Minibinder variants against a Poribacteria sorting domain protein

The binder covered a patch of strands and adjoining loops on its target, the secretion system C-terminal sorting domain-containing protein from a Poribacteria bacterium. Leucine, valine and phenylalanine side chains made much of this surface hydrophobic, with polar groups supplied by glutamine, asparagine and arginine.

Target sequence: MSSETVYNYPNPFRSSQGTTFRYVANEEVEEITVQIFNLNGEPIGILRRNGDGDIKWPNPDLNFGLYVYQMEVQLGTGQTRTFQRLLQVE

Starting design, a helical minibinder of 70 residues: DLDELRKKVEKLYKKIASKLDPESRKNFRNVFKKLSEKQALVLIIVLKEAVTNKKILERLIKFFKKVASQ

Co-folded model of the target and the binder:
């Protein structure tokens, strides 16, 4: 079983500069979905990409504060992996 | 599983409760009474970070204070 790394950079970030989401693993990736939630648990954005690679969010227009993102990775095997991380907007 | 998620939220809350003033403890508990499953999942992530990161805790306190004032 390979080691997974899920993160965004920069983090924290200013909304005007945006951020980039990255999934790093030694597996074939079919699709990556990033869904962003506020602290009430409400979805406020969604980003998708076919294949592996970075997902850029260049100007999310978010207020200062804390958010959470959920990354769902659909693998070539048909399996789905799900991760949650803190997202900080400054 | 909302019951399991609420238990996880309470366990994490116990780690920071001594750092909170009485008003903040009231605000946190009021939010916890009405947790949806999705909010509980979100707050577990935030609370884990708040245990060791004072700036994140302070931002969470501010958020709950704002919610309680509405």
């Amino acid at each position: 079983m390979s080691s997974e790394t899920v993160y965004n950079y920069p983090n924290p970030f200013r909304s005007s500069q945006g951020t980039t989401f990255r999934y790093v693993a030694n597996e074939e990736v079919e699709e990556i979905t990033v869904q962003i939630f506020n602290l009430n648990g409400e979805p406020i954005g969604i980003l998708r990409r076919n294949g592996d690679g970075d997902i850029k969010w260049p100007n999310p227009d978010l207020n200062f504060g804390l958010y959470v993102y959920q990354m769902e990775v659909q693998l070539g095997t048909g399996q789905t992996r799900t991760f949650q991380r803190l997202l900080q907007v400054e | 599983d909302l019951d399991e998620l609420r238990k996880k939220v309470e366990k994490l809350y116990k780690k920071i409760a001594s750092k909170l003033d009485p008003e903040s403890r009231k605000n946190f508990r009021n939010v916890f009474k009405k947790l949806s499953e999705k909010q509980a999942l979100v707050l577990i992530i935030v609370l884990k970070e708040a245990v060791t990161n004072k700036k994140i805790l302070e931002r969470l306190i501010k958020f709950f204070k704002k919610v309680a004032s509405q």

None of these binders was made or assayed, so all structures and binding effects are predictions.

In the starting model, the binder's third helix ran from target Phe37 and the Leu39 to Gly41 loop across to target Val68 and the Gln84 to Leu86 strand. Its fourth helix lay against target Leu39, Phe64, Leu66, Leu86 and Gln88. Each variant was built from and compared with the best design so far, called the reference. Replacements always refer to binder positions.

1. I45V gave a predicted gain over the starting design and became the reference. Binder Ile45, on the third helix, had rested against target Val68, Gln84 and Arg85, and valine kept the same partners. The contacts alone did not explain the gain, though a branched hydrophobic side chain one carbon smaller may have fitted these strands more easily.

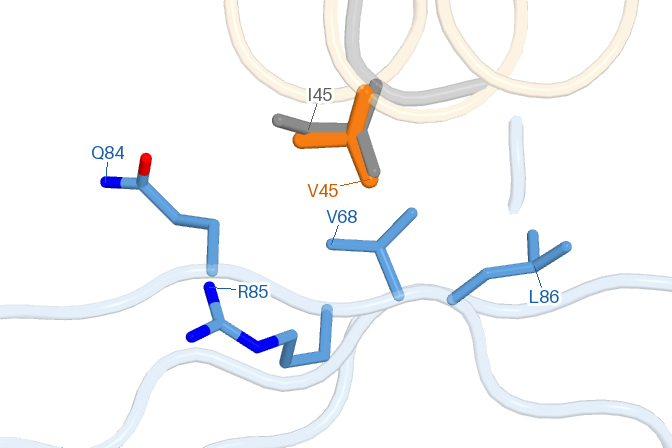
I45V beside target Val68, Gln84, Arg85 and Leu86, with the old side chain in gray, the new one in orange and target residues in blue. The close-ups each come from a single predicted structure, whose polar contacts are dashed; the description keeps to bonds found in a majority of the models.

2. With I56A and R59M, both on the fourth helix, the binder was predicted to bind more weakly, and the pair was dropped. Binder Ile56 had nestled against target Leu66, Leu86 and Gln88, which alanine only grazed. Met59 kept the arginine's contacts with target Phe64 and Leu66 and added Gly65 and Gln88. Lost hydrophobic packing at position 56 probably outweighed these additions, although contacts also shifted elsewhere.

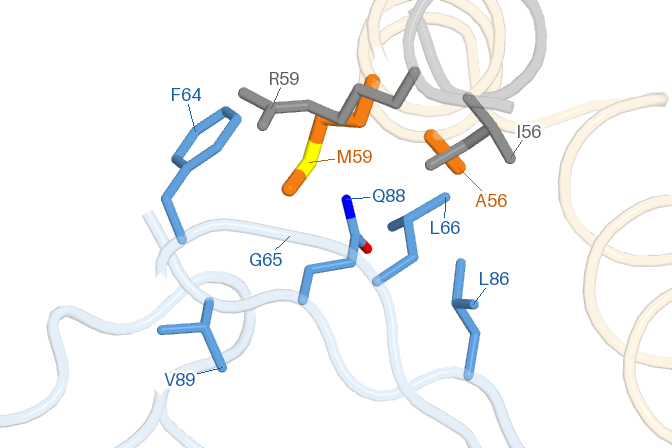
I56A and R59M with target Phe64, Gly65, Leu66, Leu86 and Gln88.

3. Q39L with R59Q produced a large predicted loss. Binder Gln39, on the third helix, had formed a hydrogen bond to the backbone of target Leu39. Leucine still touched target Asn40, but its side chain had no polar group to make that bond. Gln59 kept target Leu66 and lost Phe64, while binder Val42 left target Phe37. The missing hydrogen bond was a plausible cause, but Q39L was not tried alone.

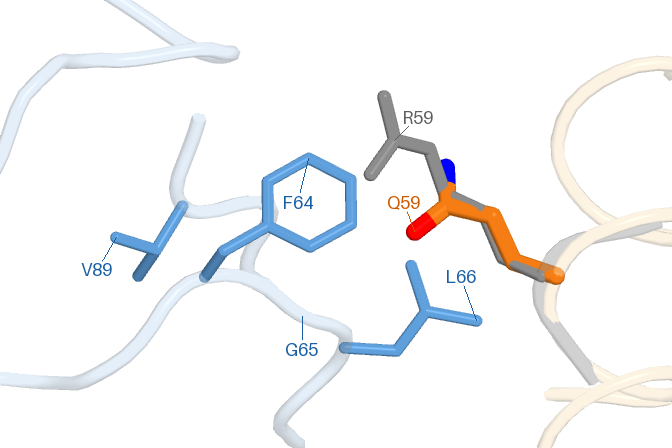
R59Q near target Phe64, Gly65, Leu66 and Val89.

4. K38R left predicted binding about the same, so the reference kept its lysine. On the third helix, binder Lys38 had touched target Gly41, and arginine reached Phe37 as well. Exchanging one long, positively charged side chain for another apparently offered little, despite the added contact.

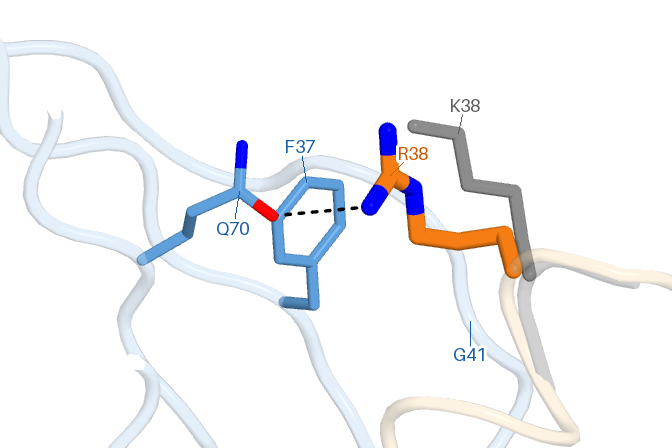
K38R beside target Phe37, Gly41 and Gln70.

5. The variant carrying V45A and E49D was much less likely to bind, by the model. Both replacements shortened side chains on the third helix. Ala45 still met target Val68 and Gln84 but no longer reached Arg85, and Asp49 touched target Leu86 as glutamate had. Thinner packing over this strand may have been responsible, with the share of each replacement unknown.

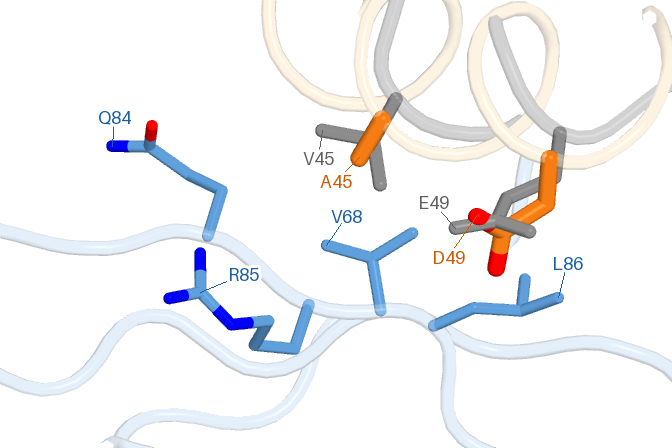
V45A and E49D against target Val68, Gln84, Arg85 and Leu86.

6. R59L and F63N together made no appreciable difference to predicted binding and were not kept. Leu59 covered target Phe64 and Leu66 as arginine had, suggesting that a positive charge was not essential there. Further along the fourth helix, binder Phe63 had touched target Leu39 and Asn40, and the smaller, polar asparagine retained Leu39.

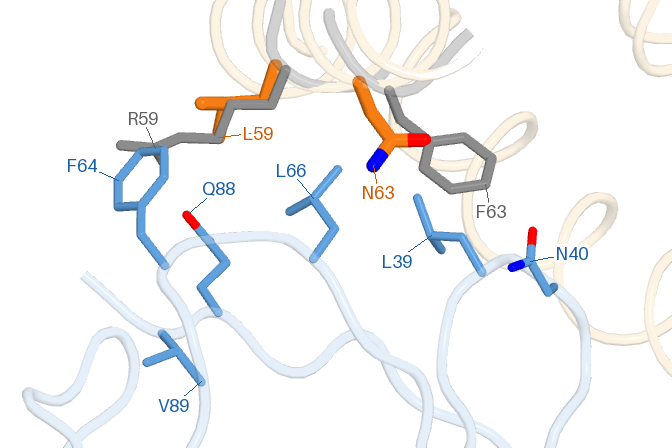
R59L and F63N with target Leu39, Asn40, Phe64 and Leu66.

7. Combining V45Y with I56H made the binder far less likely to bind, by the model. In the reference, binder Val45 lay against target Val68, Gln84 and Arg85, and binder Ile56 against target Leu66, Leu86 and Gln88. The variant could not be placed reliably on the target, leaving its contacts unknown. Rigid, partly polar rings may have been a poor fit at either site.

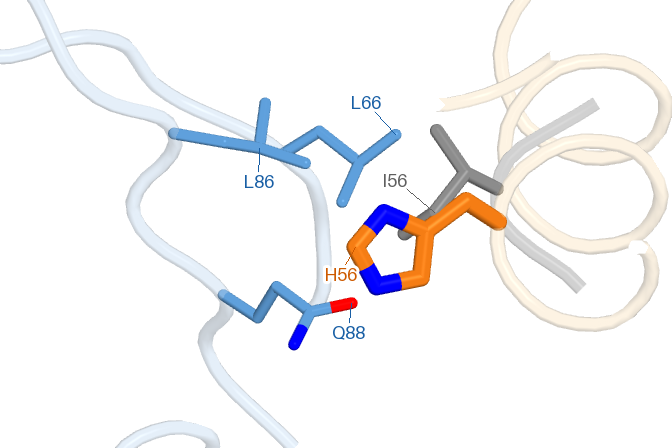
I56H near target Leu66, Leu86 and Gln88.

8. I56F alone brought a large predicted loss. Isoleucine had fitted among target Leu66, Leu86 and Gln88, whereas phenylalanine yielded no dependable model of the complex. Since both are hydrophobic, the result suggested that size and shape mattered here, and that a flat ring could not stand in for the branched chain.

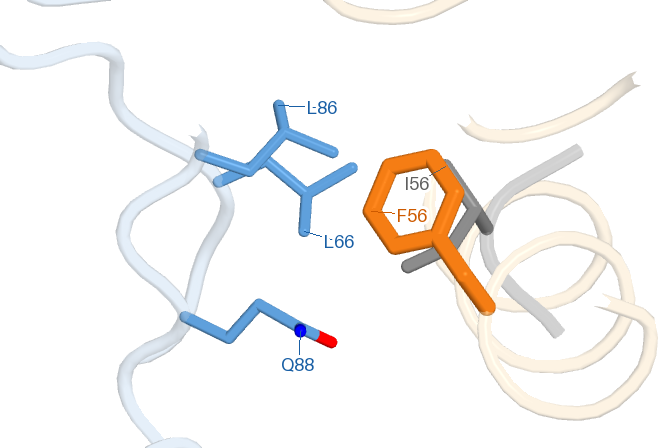
I56F beside target Leu66, Leu86 and Gln88.

9. With V46F on the third helix and V67L on the fourth, the design was predicted to bind much more weakly. Binder Val46 had only brushed target Leu39, Leu66, Val68 and Leu86, and phenylalanine pressed against all of them and Tyr67. Binder Leu67 lost the valine's faint contact with target Asn40. Elsewhere, binder Gln39 lost its backbone hydrogen bond, and binder Val42 and Ile56 parted from target Phe37 and Gln88, respectively. The ring may have gained its contacts by wedging its neighbours away from the target.

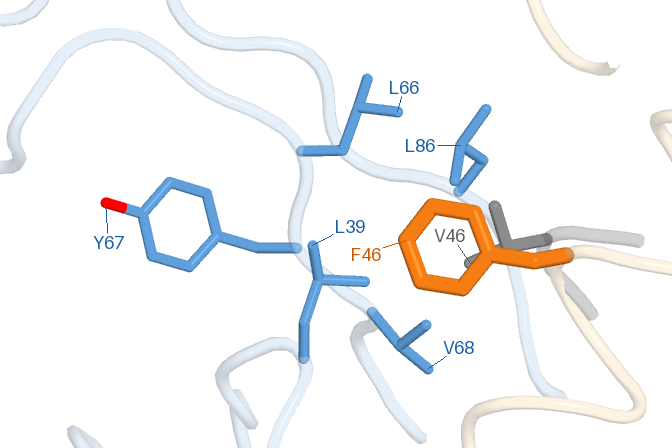
V46F among target Leu39, Leu66, Tyr67, Val68 and Leu86.

10. V42I paired with I56W also gave a large predicted loss. Binder Val42, on the third helix, had sat against target Phe37, Leu39 and Val68, but the variant's position was too uncertain for contacts to be assigned. Given variant 8, a bulky tryptophan facing target Leu66 and Leu86 was the likelier cause, and the effect of V42I remained open.

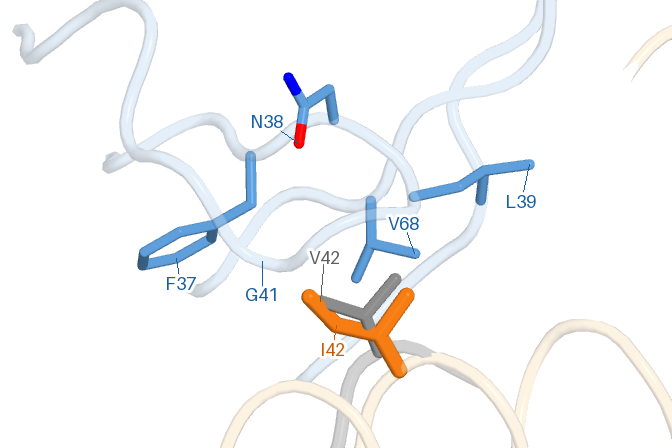
V42I with target Phe37, Leu39, Gly41 and Val68.

11. After F63W, predicted binding was essentially unchanged, and the reference stood. Tryptophan stayed on target Leu39 but lacked the phenylalanine's contact with Asn40. This position seemed to have room for a larger ring without benefiting from it.

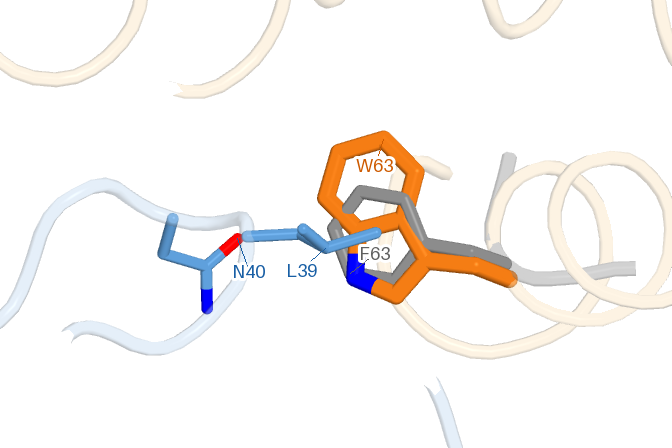
F63W beside target Leu39 and Asn40.

12. I56F together with L60Y left the binder much less likely to bind, by the model. Binder Leu60, on the fourth helix, had lightly touched target Leu39 and Leu66, and no trustworthy arrangement emerged for the variant. I56F had done the same alone, so tyrosine evidently failed to rescue it, but could not itself be judged.

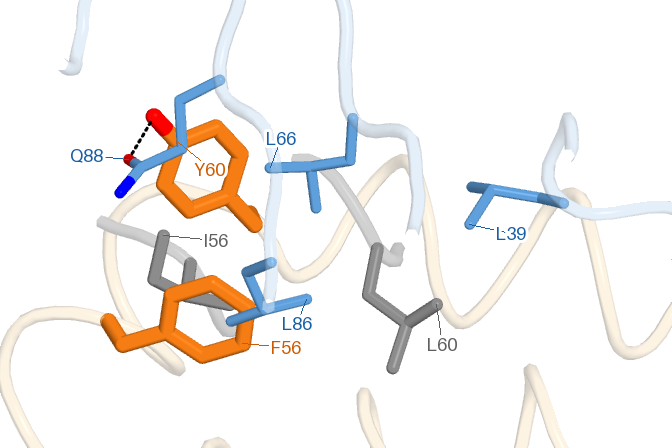
I56F and L60Y near target Leu39, Leu66, Leu86 and Gln88.

13. For R59E with F63V, the predicted loss was large. Glu59 kept target Leu66 but not Phe64, and Val63 scarcely reached target Leu39. Binder Gln39 switched its hydrogen bond from the backbone of target Leu39 to Asn40, and binder Val42 lost target Phe37. Poorer coverage of the loop, the new negative charge, or both could have contributed.

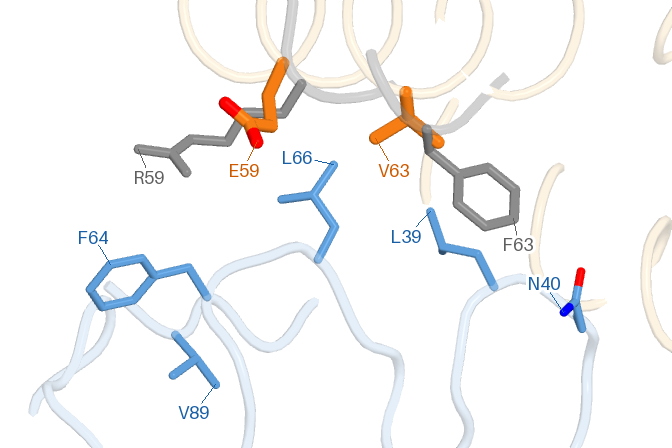
R59E and F63V with target Leu39, Asn40, Phe64 and Leu66.

14. The V46T and F63L variant was predicted to bind far more weakly. Thr46 settled against target Leu86, and Leu63 kept target Leu39 without Asn40. Binder Gln39 again lost its hydrogen bond to the target backbone. Threonine is close to valine in size, so one possible cost was placing a hydroxyl among hydrophobic side chains, although F63L may also have mattered.

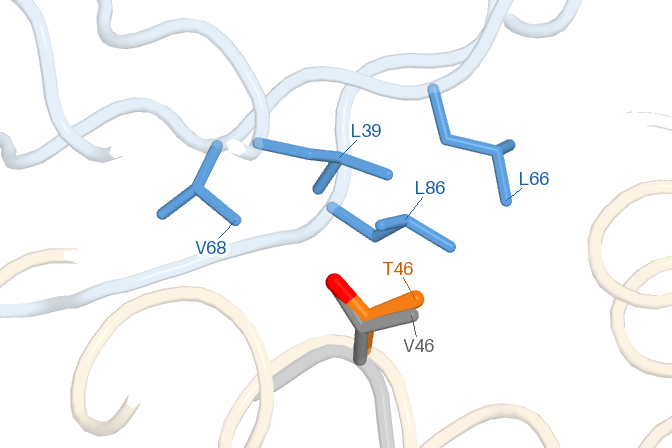
V46T among target Leu39, Leu66, Val68 and Leu86.

15. R59Q combined with F63H was predicted to bind more tightly, and both joined I45V in the reference. Gln59 touched target Leu66 and His63 touched target Leu39, while the old contacts with target Phe64 and Asn40 disappeared. These contacts did not account for the gain, and neither replacement could be credited alone. The result did make Q39L the stronger suspect in variant 3, which also carried R59Q.

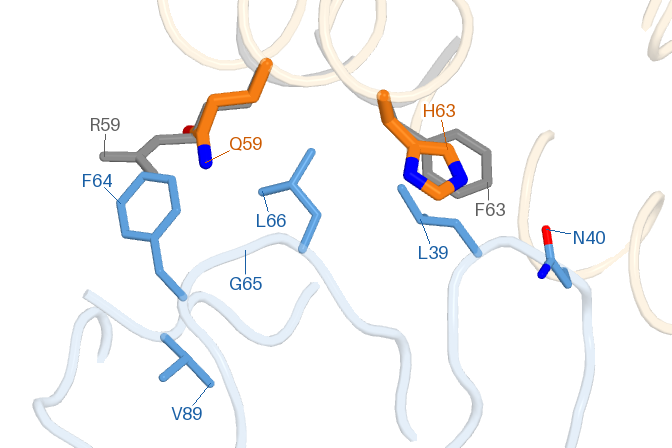
R59Q and F63H beside target Leu39, Asn40, Phe64 and Leu66.

16. Adding V45F and L60F to the new reference caused a large predicted loss. Phe45 met the same target residues as valine, namely Val68, Gln84, Arg85 and Leu86. Phe60 gave up the leucine's light touch on target Leu39 and Leu66, and the hydrogen bond from binder Gln39 moved from the backbone of target Leu39 to that of Asn40. The extra bulk may have shifted how the helices sat.

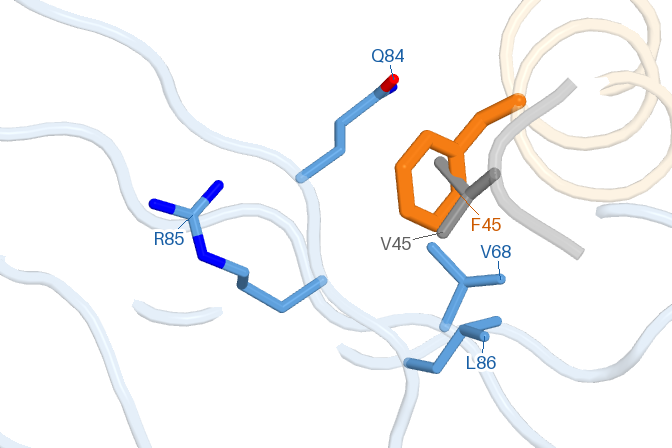
V45F against target Val68, Gln84, Arg85 and Leu86.

17. K38N and L41M, both on the third helix, made the binder more likely to bind, by the model, and were kept. Where lysine had simply touched target Gly41, asparagine also hydrogen-bonded to its backbone and reached Phe37. Binder Leu41 had made no lasting contact, whereas the longer, flexible methionine lay against target Phe37, Val68 and Gln84. Binder Leu60 closed onto target Leu39 and binder His63 gained a hydrogen bond to target Asn40, although binder Ile56 lost target Leu66. Either the new hydrogen bonds or the wider hydrophobic coverage could have helped.

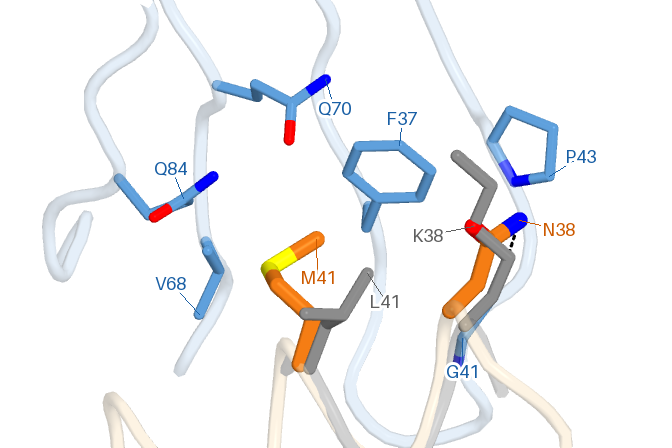
K38N and L41M with target Phe37, Gly41, Val68 and Gln84.

Variant 17 was the best design overall, carrying K38N, L41M, I45V, R59Q and F63H. Its interface was modelled with confidence, and it represented a large predicted gain over the start.

Final sequence: DLDELRKKVEKLYKKIASKLDPESRKNFRNVFKKLSENQAMVLIVVLKEAVTNKKILEQLIKHFKKVASQ

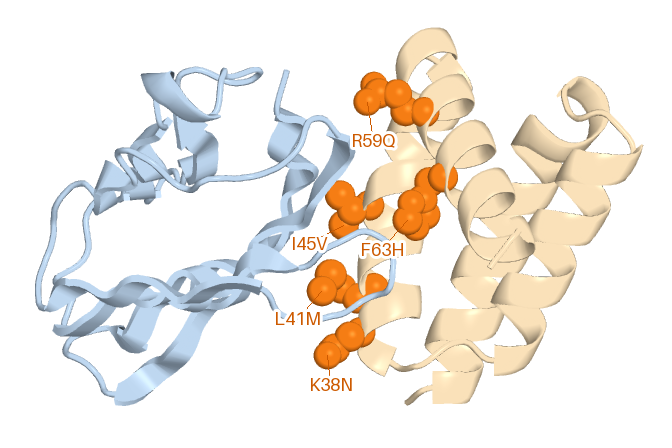
The whole final complex, with the target in pale blue, the binder in pale orange and the side chains that differ from the start as orange spheres.

On this target, the predictions favored aliphatic side chains of moderate size over the hydrophobic strands. Binder Met41 and Val42 covered target Phe37 and Val68, while binder Val45, Glu49 and Ile56 gathered around target Leu86. Single replacements supported valine over isoleucine at position 45 and isoleucine over phenylalanine at 56.

At the target's Leu39 to Gly41 loop, the favored design offered hydrogen-bonding side chains, with binder Asn38 and Gln39 reaching the backbone and binder His63 reaching target Asn40. Binder Leu60 added packing on the same loop. Positions 59 and 63 tolerated several chemistries, and glutamine with histidine was the best predicted pairing tried.

The predictions disfavored variants with rings at binder positions 45, 46, 56 or 60, alanine at 45 or 56, threonine at 46, or Glu59 with Val63, though most of that evidence came from paired replacements. Every variant seen to lose the hydrogen bond between binder Gln39 and the backbone of target Leu39 was predicted to bind more weakly, even when it gained contacts elsewhere.